# Fitting an antibody to a charged, helical surface

Arginine poses two problems for a binder: its tip carries a positive charge that needs water or a polar partner, while its stem offers hydrocarbon to pack against. The site considered here, on a carboxymuconolactone decarboxylase family protein from Actinomycetes, mixes arginines with acidic and small hydrophobic residues on a mostly helical surface.

Target sequence: MPFGGSLARRESELVILTVATERRCEYEREHHRLLGRRAGLTPAEIEGILADETVASLSPREQVLRESARVLVRTKDLDDVQWAALRRMTTEREAIELLLLVGHYDVLATTLTTLRLEPDKHR

Starting antibody Fv, heavy and light chains: VH: EVQLVESGGGLVQPDGSLRLSCAVSGYVSVNGGNWNWIRQTPGKGLEWVASVPGGDFSSYNPSVKGRITISRDGSKNTFYLQMNSLRAEDTAVYYCAKLSARGIDIFFDVWGQGTLVTVSS VL: DIQLTQSPSSLSASVGDRVTITCRASKSLSGEKFSDLNWYQQKPGRAPKLLIYAASKLQSGVPSRFSGSGSGTHFTLTISSLQPEDFATYYCQQLLLYPYTFGQGTKVEIK

Structure prediction before any mutation:
Amino acid sequence: MPFGGSLARRESELVILTVATERRCEYEREHHRLLGRRAGLTPAEIEGILADETVASLSPREQVLRESARVLVRTKDLDDVQWAALRRMTTEREAIELLLLVGHYDVLATTLTTLRLEPDKHR
Amino acid sequence: EVQLVESGGGLVQPDGSLRLSCAVSGYVSVNGGNWNWIRQTPGKGLEWVASVPGGDFSSYNPSVKGRITISRDGSKNTFYLQMNSLRAEDTAVYYCAKLSARGIDIFFDVWGQGTLVTVSS
Amino acid sequence: DIQLTQSPSSLSASVGDRVTITCRASKSLSGEKFSDLNWYQQKPGRAPKLLIYAASKLQSGVPSRFSGSGSGTHFTLTISSLQPEDFATYYCQQLLLYPYTFGQGTKVEIK
Repeated sequence: MPFGGSLARRESELVILTVATERRCEYEREHHRLLGRRAGLTPAEIEGILADETVASLSPREQVLRESARVLVRTKDLDDVQWAALRRMTTEREAIELLLLVGHYDVLATTLTTLRLEPDKHR
Repeated sequence: EVQLVESGGGLVQPDGSLRLSCAVSGYVSVNGGNWNWIRQTPGKGLEWVASVPGGDFSSYNPSVKGRITISRDGSKNTFYLQMNSLRAEDTAVYYCAKLSARGIDIFFDVWGQGTLVTVSS
Repeated sequence: DIQLTQSPSSLSASVGDRVTITCRASKSLSGEKFSDLNWYQQKPGRAPKLLIYAASKLQSGVPSRFSGSGSGTHFTLTISSLQPEDFATYYCQQLLLYPYTFGQGTKVEIK
């Protein structure tokens, strides 16, 4: 994201961690563990997201952002009901920003996985 | 237009298993929709049982969690309810239903005719 | 879980009467842009049929004598002039939170 979007940094990091979890990308998971903490996610929230578990402390808006990211990575789309759920909690600009953010980190996960890049390791 | 037809109901013994089917017609594919099972007990109201949306992130009523699985098969344009460890309280008419959206509003606009499941005591 | 309580549980009325059914939710079903309360009609031996969605919007093909109103925790379904084909049980239903829940139903009988 070349400029700050309308999504908060906490929300962007929530989405990135969700993509990293869905893609099982260790580089993104490890890198964004620290960045998530700096953006205001608690250790419990981060570990719950990375473990693909229910995280009750997330707000309704954050739950929808997380679910939308999971669906987008898995299916590359949102059905009409899933889109409705997202649009109830976001502006059009925020929804587009979410699509671009998920797409960006999905591509990055493909790149890192294909190149066999891992934290503190050789290929 | 969109039509849903349940099948597979019948009499089953306690602790038995049964698989319900919902055949979908007039819709492109079950892979892209939000498909649900809703049951109705004799003399009682309606109870939502399970949902499978796009992405297969299924949700279940806590009353049936661990014993029931919703799934779909795009090649047959059909979705299913697998019921295991059946109990007397599972006796009901089971409806399949489609959850749809119009803008940001959501609703069950298409229902099947229902299929009766009876768990003998 | 969100509980929905309908009033009355049953009623008898004559053709031409105005009928009002209420639904009370244990939590608000409304946000800034939406109300997640729907109304369904069910005749004996048949599946439910959608009448009203988003508290007040009439489903396509449903007669205009049906109307819905309300927000938050209090909603009503009104039939302005009861017809013989309106003999049925009516359910409110919420889609805000899992598990999705229905009211217990209101049986409308014609005298």

All structures came from modelling, and the effects on binding were predicted by scoring those structures rather than measured. Residues are numbered sequentially along each chain.

At the start, heavy F57 lay against target R70, V71 and R74, while heavy L99, A101 and I106 gathered around target V81. Heavy I104 and light F34 flanked target R88, which formed a salt bridge with light D36. Each design was made from the best so far, called the parent.

## 1. Heavy G55P and D56Y

Heavy G55P with D56Y ranked far lower than the starting antibody. In CDR-H2, G55 had only grazed target R74 and T75, and D56 had no consistent partner. The variant could not be placed reliably. Proline may have forbidden a backbone shape that glycine allowed, but the changes were not separated.

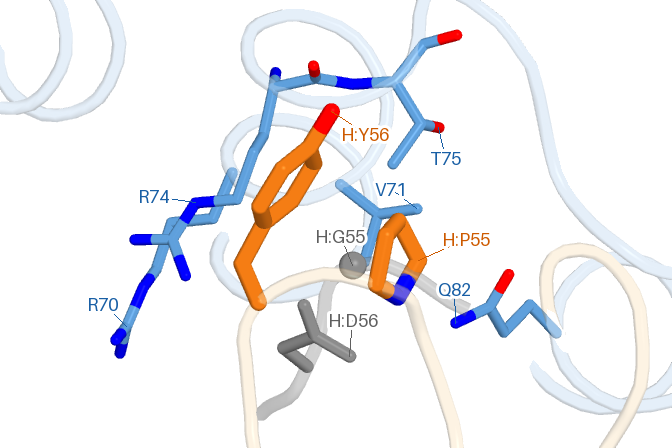
Heavy G55P and D56Y are overlaid on the parent's pose near target R70, V71, R74, T75 and Q82, with old side chains gray, new ones orange and target residues blue. Only one of the repeated predictions is pictured each time, with dashes for its possible hydrogen bonds; a bond that most other predictions lack is treated as absent in the text.

## 2. Heavy S100G and I104Y

Predicted affinity was far lower with heavy S100G and I104Y. In CDR-H3, S100 had brushed target V81, while I104 had rested on target R87 and R88, its backbone hydrogen-bonding to the latter. No dependable binding geometry emerged. A looser loop or an ill-fitting ring could have been responsible.

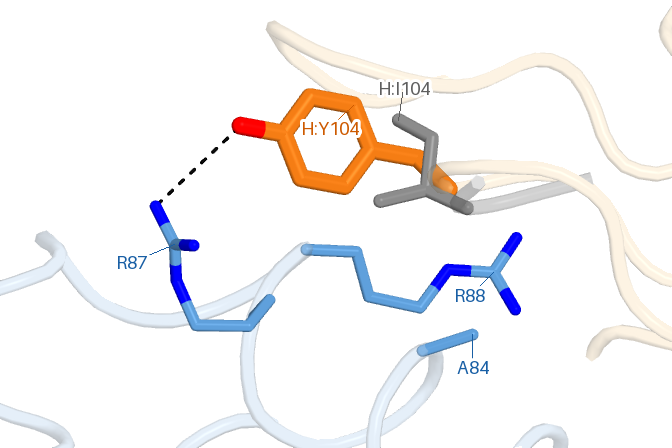
Heavy I104Y is shown with target A84, R87 and R88.

## 3. Heavy F57Q and A101H

Heavy F57Q and A101H were predicted to diminish binding sharply. F57 had covered target R70, V71 and R74, and A101 had fitted against target D80 and V81. The new complex was too uncertain to interpret, though losing a hydrophobic ring and crowding a small residue's space were both plausible costs.

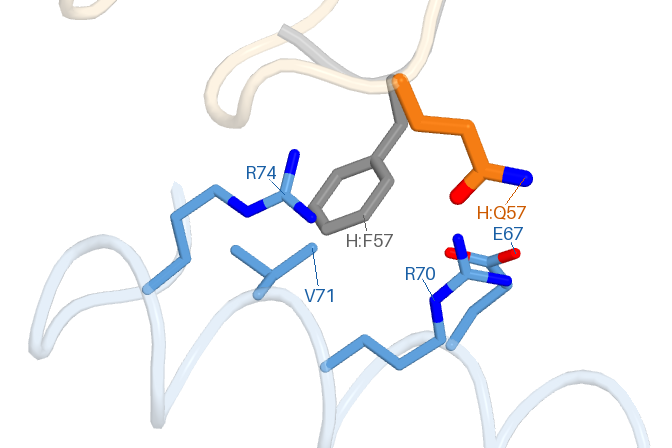
Heavy F57Q is superimposed on the parent's pose beside target E67, R70, V71 and R74.

## 4. Heavy F57Y and light D36K

Pairing heavy F57Y with light D36K was predicted to be strongly deleterious. Again the binding orientation was uncertain. Lysine replaced the acidic partner of target R88 with a like charge, making it the natural suspect, but the hydroxyl added to the ring beside target V71 may also have mattered.

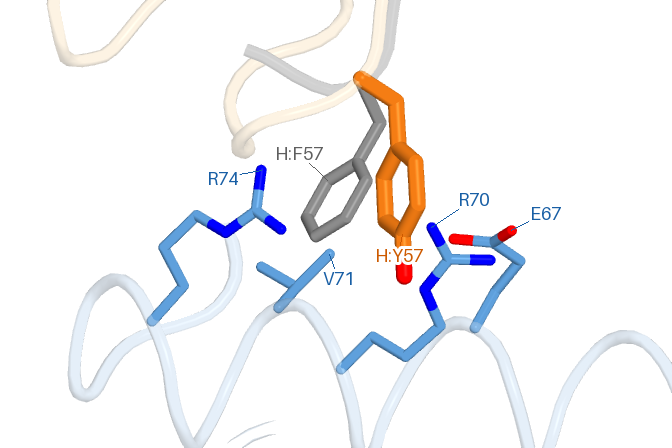
Heavy F57Y is laid onto the parent's pose with target E67, R70, V71 and R74.

## 5. Heavy I104K and I106V

The design with heavy I104K and I106V was inferior by the score. Lysine preserved isoleucine's contacts with target R87 and R88, but the shorter V106 only skimmed target V81, where I106 had packed. Light K33 also lost its hydrogen bond to the target R87 backbone. Both thinner packing and extra positive charge may have hurt.

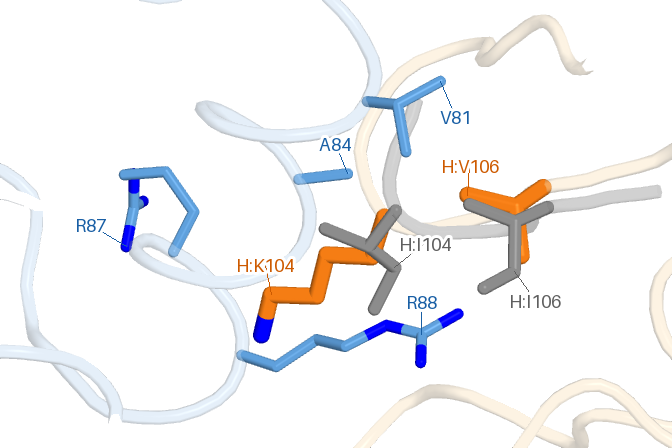
Heavy I104K and I106V appear with target V81, A84, R87 and R88.

## 6. Heavy G54S and D105W

Together, heavy G54S and D105W were predicted to be neutral. Serine retained glycine's backbone hydrogen bonds to target D79 and Q82 and added packing against D79. Tryptophan, like the aspartate before it, hardly reached target R88. The starting antibody remained the parent.

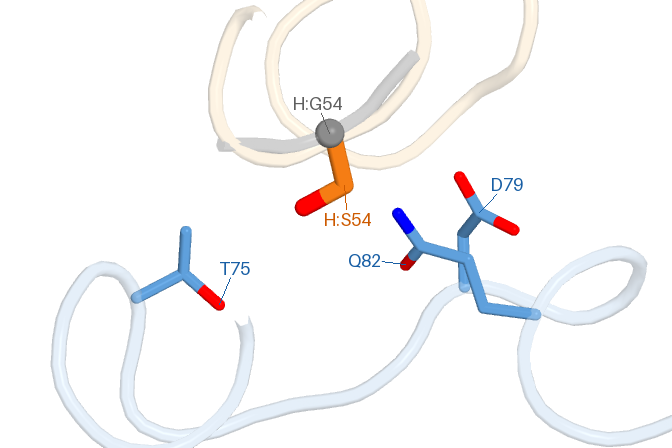
Heavy G54S is drawn beside target T75, D79 and Q82.

## 7. Heavy I106L and light Y98K

Heavy I106L with light Y98K was predicted to boost binding, and both were carried forward. Leucine kept the contact with target V81 and also reached target R88. Light position 98 had no stable contact before or after, but its CDR-L3 neighbours engaged: the L95 backbone bonded to target R88, L96 met target M89, and L97 met target P60.

Leucine branches farther from the backbone than isoleucine, which may have suited this space, although an indirect effect of light K98 was also possible.

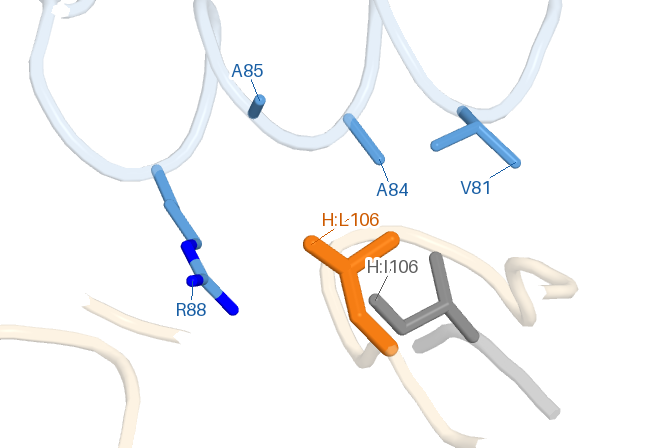
Heavy I106L is shown among target V81, A84, A85 and R88.

## 8. Heavy G32S and I104K

Heavy G32S plus I104K ranked lower than the new parent. Serine lost glycine's faint contact with target D79. Lysine still lay against target R87 and R88 and made a backbone hydrogen bond to R88, but brought its charge close to R87. That repulsion may have contributed, as may the lost packing of light F34 on target M89 and light L97 on target P60.

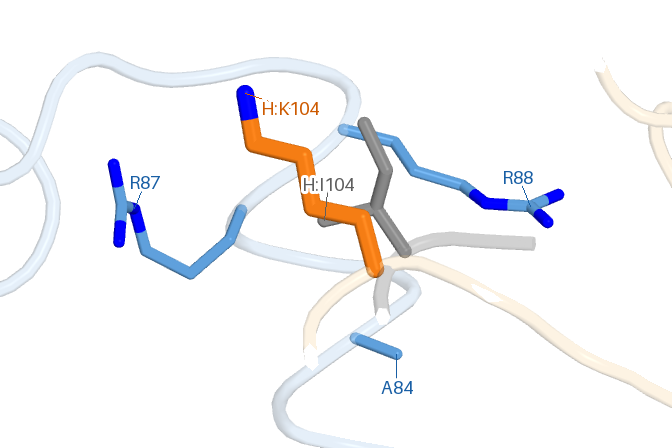
Heavy I104K is pictured with target A84, R87 and R88.

## 9. Heavy G32S and F57I

Predicted affinity was about the same with heavy G32S and F57I, so neither was kept. Serine again gave up the marginal contact with target D79, while isoleucine covered target R70, V71 and R74 as phenylalanine had. This suggested that the patch could accept a hydrophobic side chain without a ring.

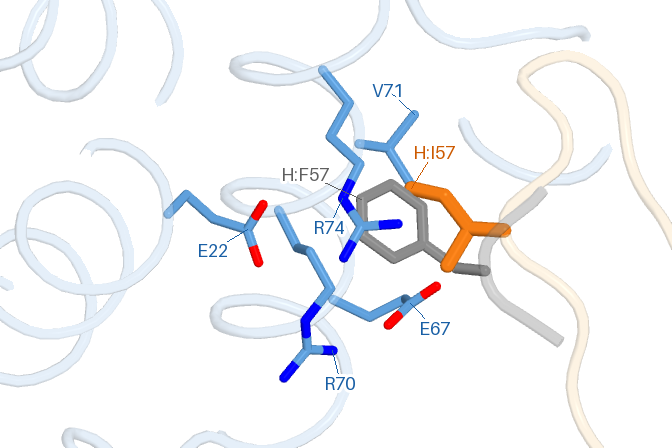
Heavy F57I appears beside target E22, E67, R70, V71 and R74.

## 10. Light L96Y and L97F

Light L96Y and L97F were predicted to be deleterious as a pair. L96 had touched target P60 and M89, and L97 target P60 and Q63, but neither aromatic replacement found a lasting contact. Light F34, D36 and L95 lost interactions too, despite gains at heavy G55 and F57. The rings may have been too bulky to sit where the leucines had.

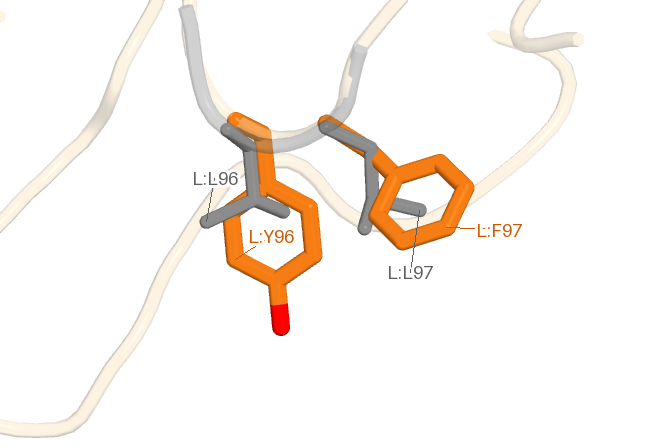
Light L96Y and L97F are shown with the parent overlaid on the new pose and no target residue near enough to draw.

## 11. Heavy G32K and L106W

With heavy G32K and L106W, the design ranked about level with the parent and was not retained. Lysine traded a glancing contact with target D79 for a salt bridge to target D77. Tryptophan extended leucine's packing to target A84 and A85. However, light D36 and L95 lost interactions with target R88, and light F34 left target M89, perhaps cancelling the gains.

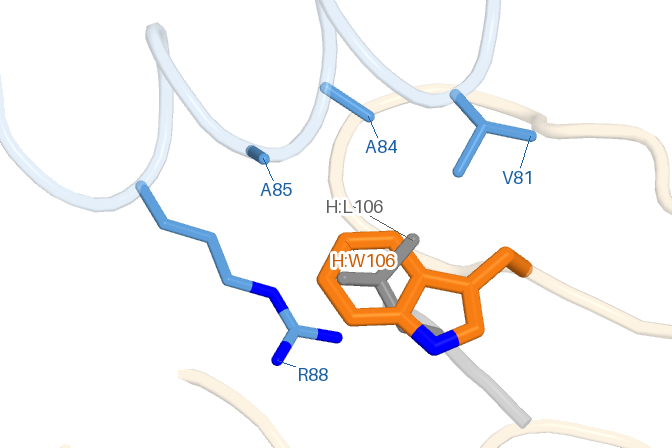
Heavy L106W is drawn with target V81, A84, A85 and R88.

## 12. Heavy P53Y and I104K

The combination of heavy P53Y and I104K was predicted to be neutral, leaving the parent in place. Proline had scarcely met target Q82, whereas tyrosine packed against target E67 and hydrogen-bonded to it. Lysine kept isoleucine's packing but again put positive charge near target R87. A helpful tyrosine may have offset an unfavorable lysine.

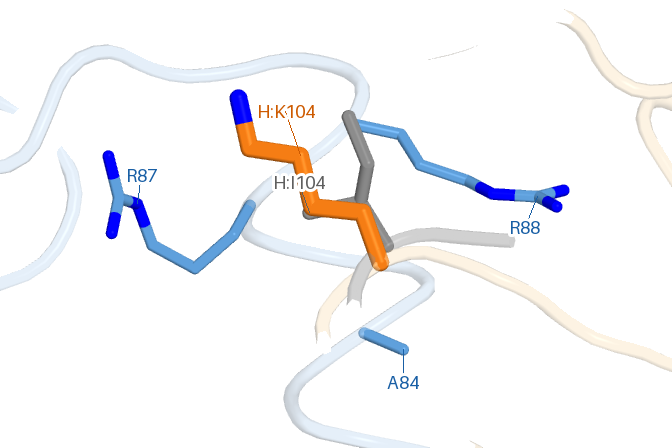
Heavy I104K is seen alongside target A84, R87 and R88.

## 13. Heavy L106Y and light L97V

Heavy L106Y with light L97V was comparable to the parent by the score and was set aside. Tyrosine kept target V81 and R88, adding packing on A84 and a hydrogen bond to the A85 backbone. Valine lost leucine's hold on target P60 and Q63. Elsewhere, the heavy chain gained backbone hydrogen bonds while the light chain shed contacts, suggesting a trade like that in design 11.

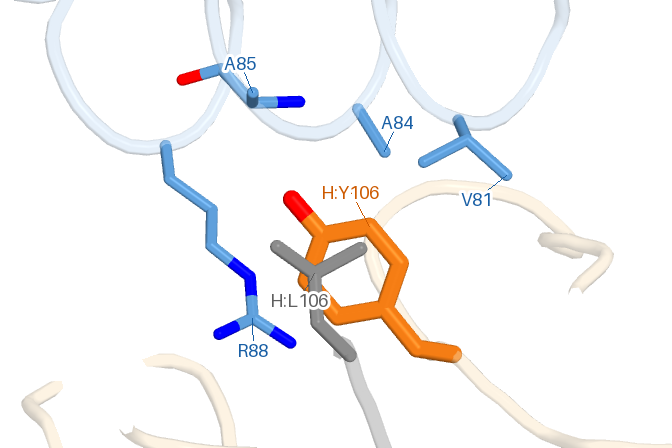
Heavy L106Y is shown with target V81, A84, A85 and R88.

## 14. Heavy N34Y and P53Y

Predicted affinity was higher with heavy N34Y and P53Y, and this design became the parent. Y34 lay against target V81 as asparagine had, presumably offering the valine a broader nonpolar face. Y53 again exchanged a slight touch on target Q82 for packing and a hydrogen bond with target E67.

The heavy G55 backbone also bonded to target R74, though light L96 left target M89. Tyrosine's ring and hydroxyl plausibly suited these surroundings, but neither change was tested alone.

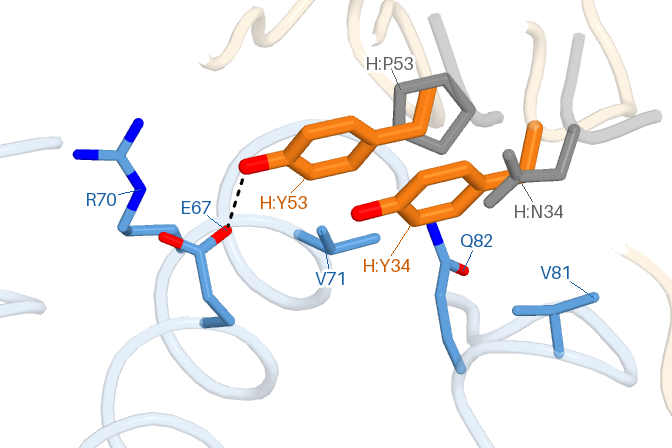
Heavy P53Y and N34Y appear with target E67, R70, V71, V81 and Q82.

## 15. Light S35D and L97Q

Light S35D and L97Q left predicted affinity essentially unchanged, and the parent stayed. Neither serine nor aspartate at light position 35 held a consistent contact. Glutamine only brushed target P60, where leucine had packed, so that contact appeared dispensable in this pairing.

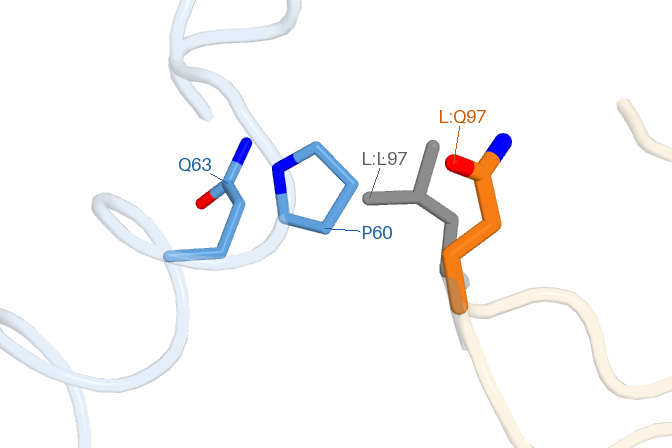
Light L97Q is drawn near target P60 and Q63.

## 16. Heavy S58A and light S35D

Heavy S58A with light S35D was predicted to be beneficial, and both were kept. Neither position engaged the target consistently before or after, so the contacts did not explain the gain. Aspartate might have complemented the target's arginines from a distance, but it had brought no net benefit in design 15.

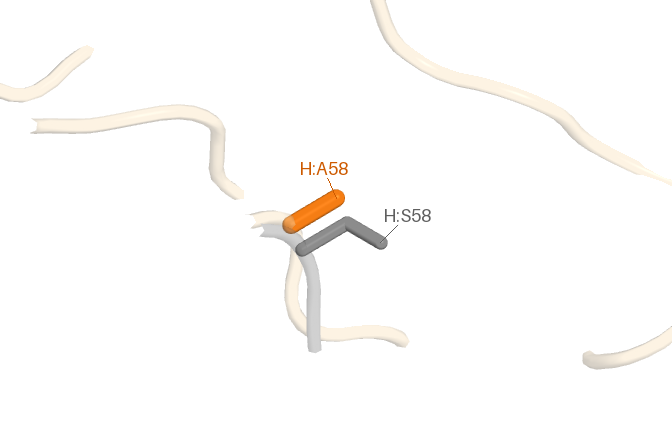
Heavy S58A is shown with no target residue close enough to draw.

## What this target wants from a binder

Design 16 was the best overall and ranked far higher than the start. It carried heavy N34Y, P53Y, S58A and I106L, with light S35D and Y98K.

Final sequences: VH: EVQLVESGGGLVQPDGSLRLSCAVSGYVSVNGGYWNWIRQTPGKGLEWVASVYGGDFASYNPSVKGRITISRDGSKNTFYLQMNSLRAEDTAVYYCAKLSARGIDLFFDVWGQGTLVTVSS VL: DIQLTQSPSSLSASVGDRVTITCRASKSLSGEKFDDLNWYQQKPGRAPKLLIYAASKLQSGVPSRFSGSGSGTHFTLTISSLQPEDFATYYCQQLLLKPYTFGQGTKVEIK

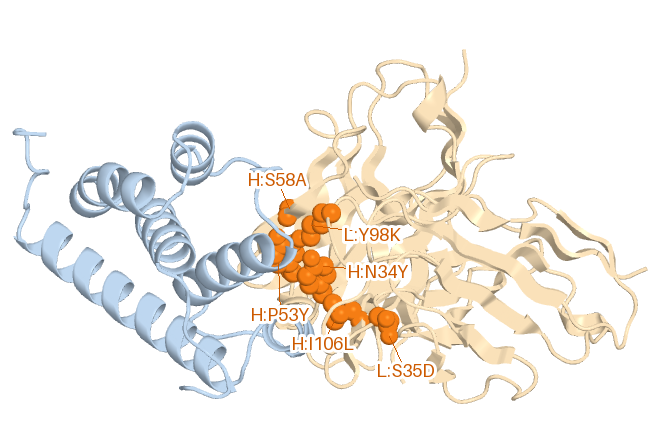
The whole final complex is shown with the target pale blue, the binder pale orange and side chains that differ from the start as orange spheres.

The predictions favor nonpolar packing around target V81, supplied by heavy Y34, L99, A101 and L106. At target R88, they favor serving both sides of arginine's chemistry: heavy I104 and L106 and light F34 provide hydrophobic surface, light D36 an opposite charge, and the light L95 backbone a hydrogen bond. They also favor a hydrophobic residue, phenylalanine or isoleucine, at heavy 57 against target R70, V71 and R74, and a tyrosine at heavy 53 to reach target E67. Leucines at light 96 and 97 suit the patch around target P60, although 97 appears more tolerant.

Because the changes came in pairs, the cautions are inferences. The predictions argue against positive charge at heavy 104 or light 36, and against aromatic rings at both light 96 and 97. Designs with proline at heavy 55, glutamine at heavy 57, or larger rings at heavy 101 or 104 also ranked poorly. Extra bulk at heavy 106 came with no net predicted gain, so the models favor filling that space only as far as the light chain can keep its own contacts.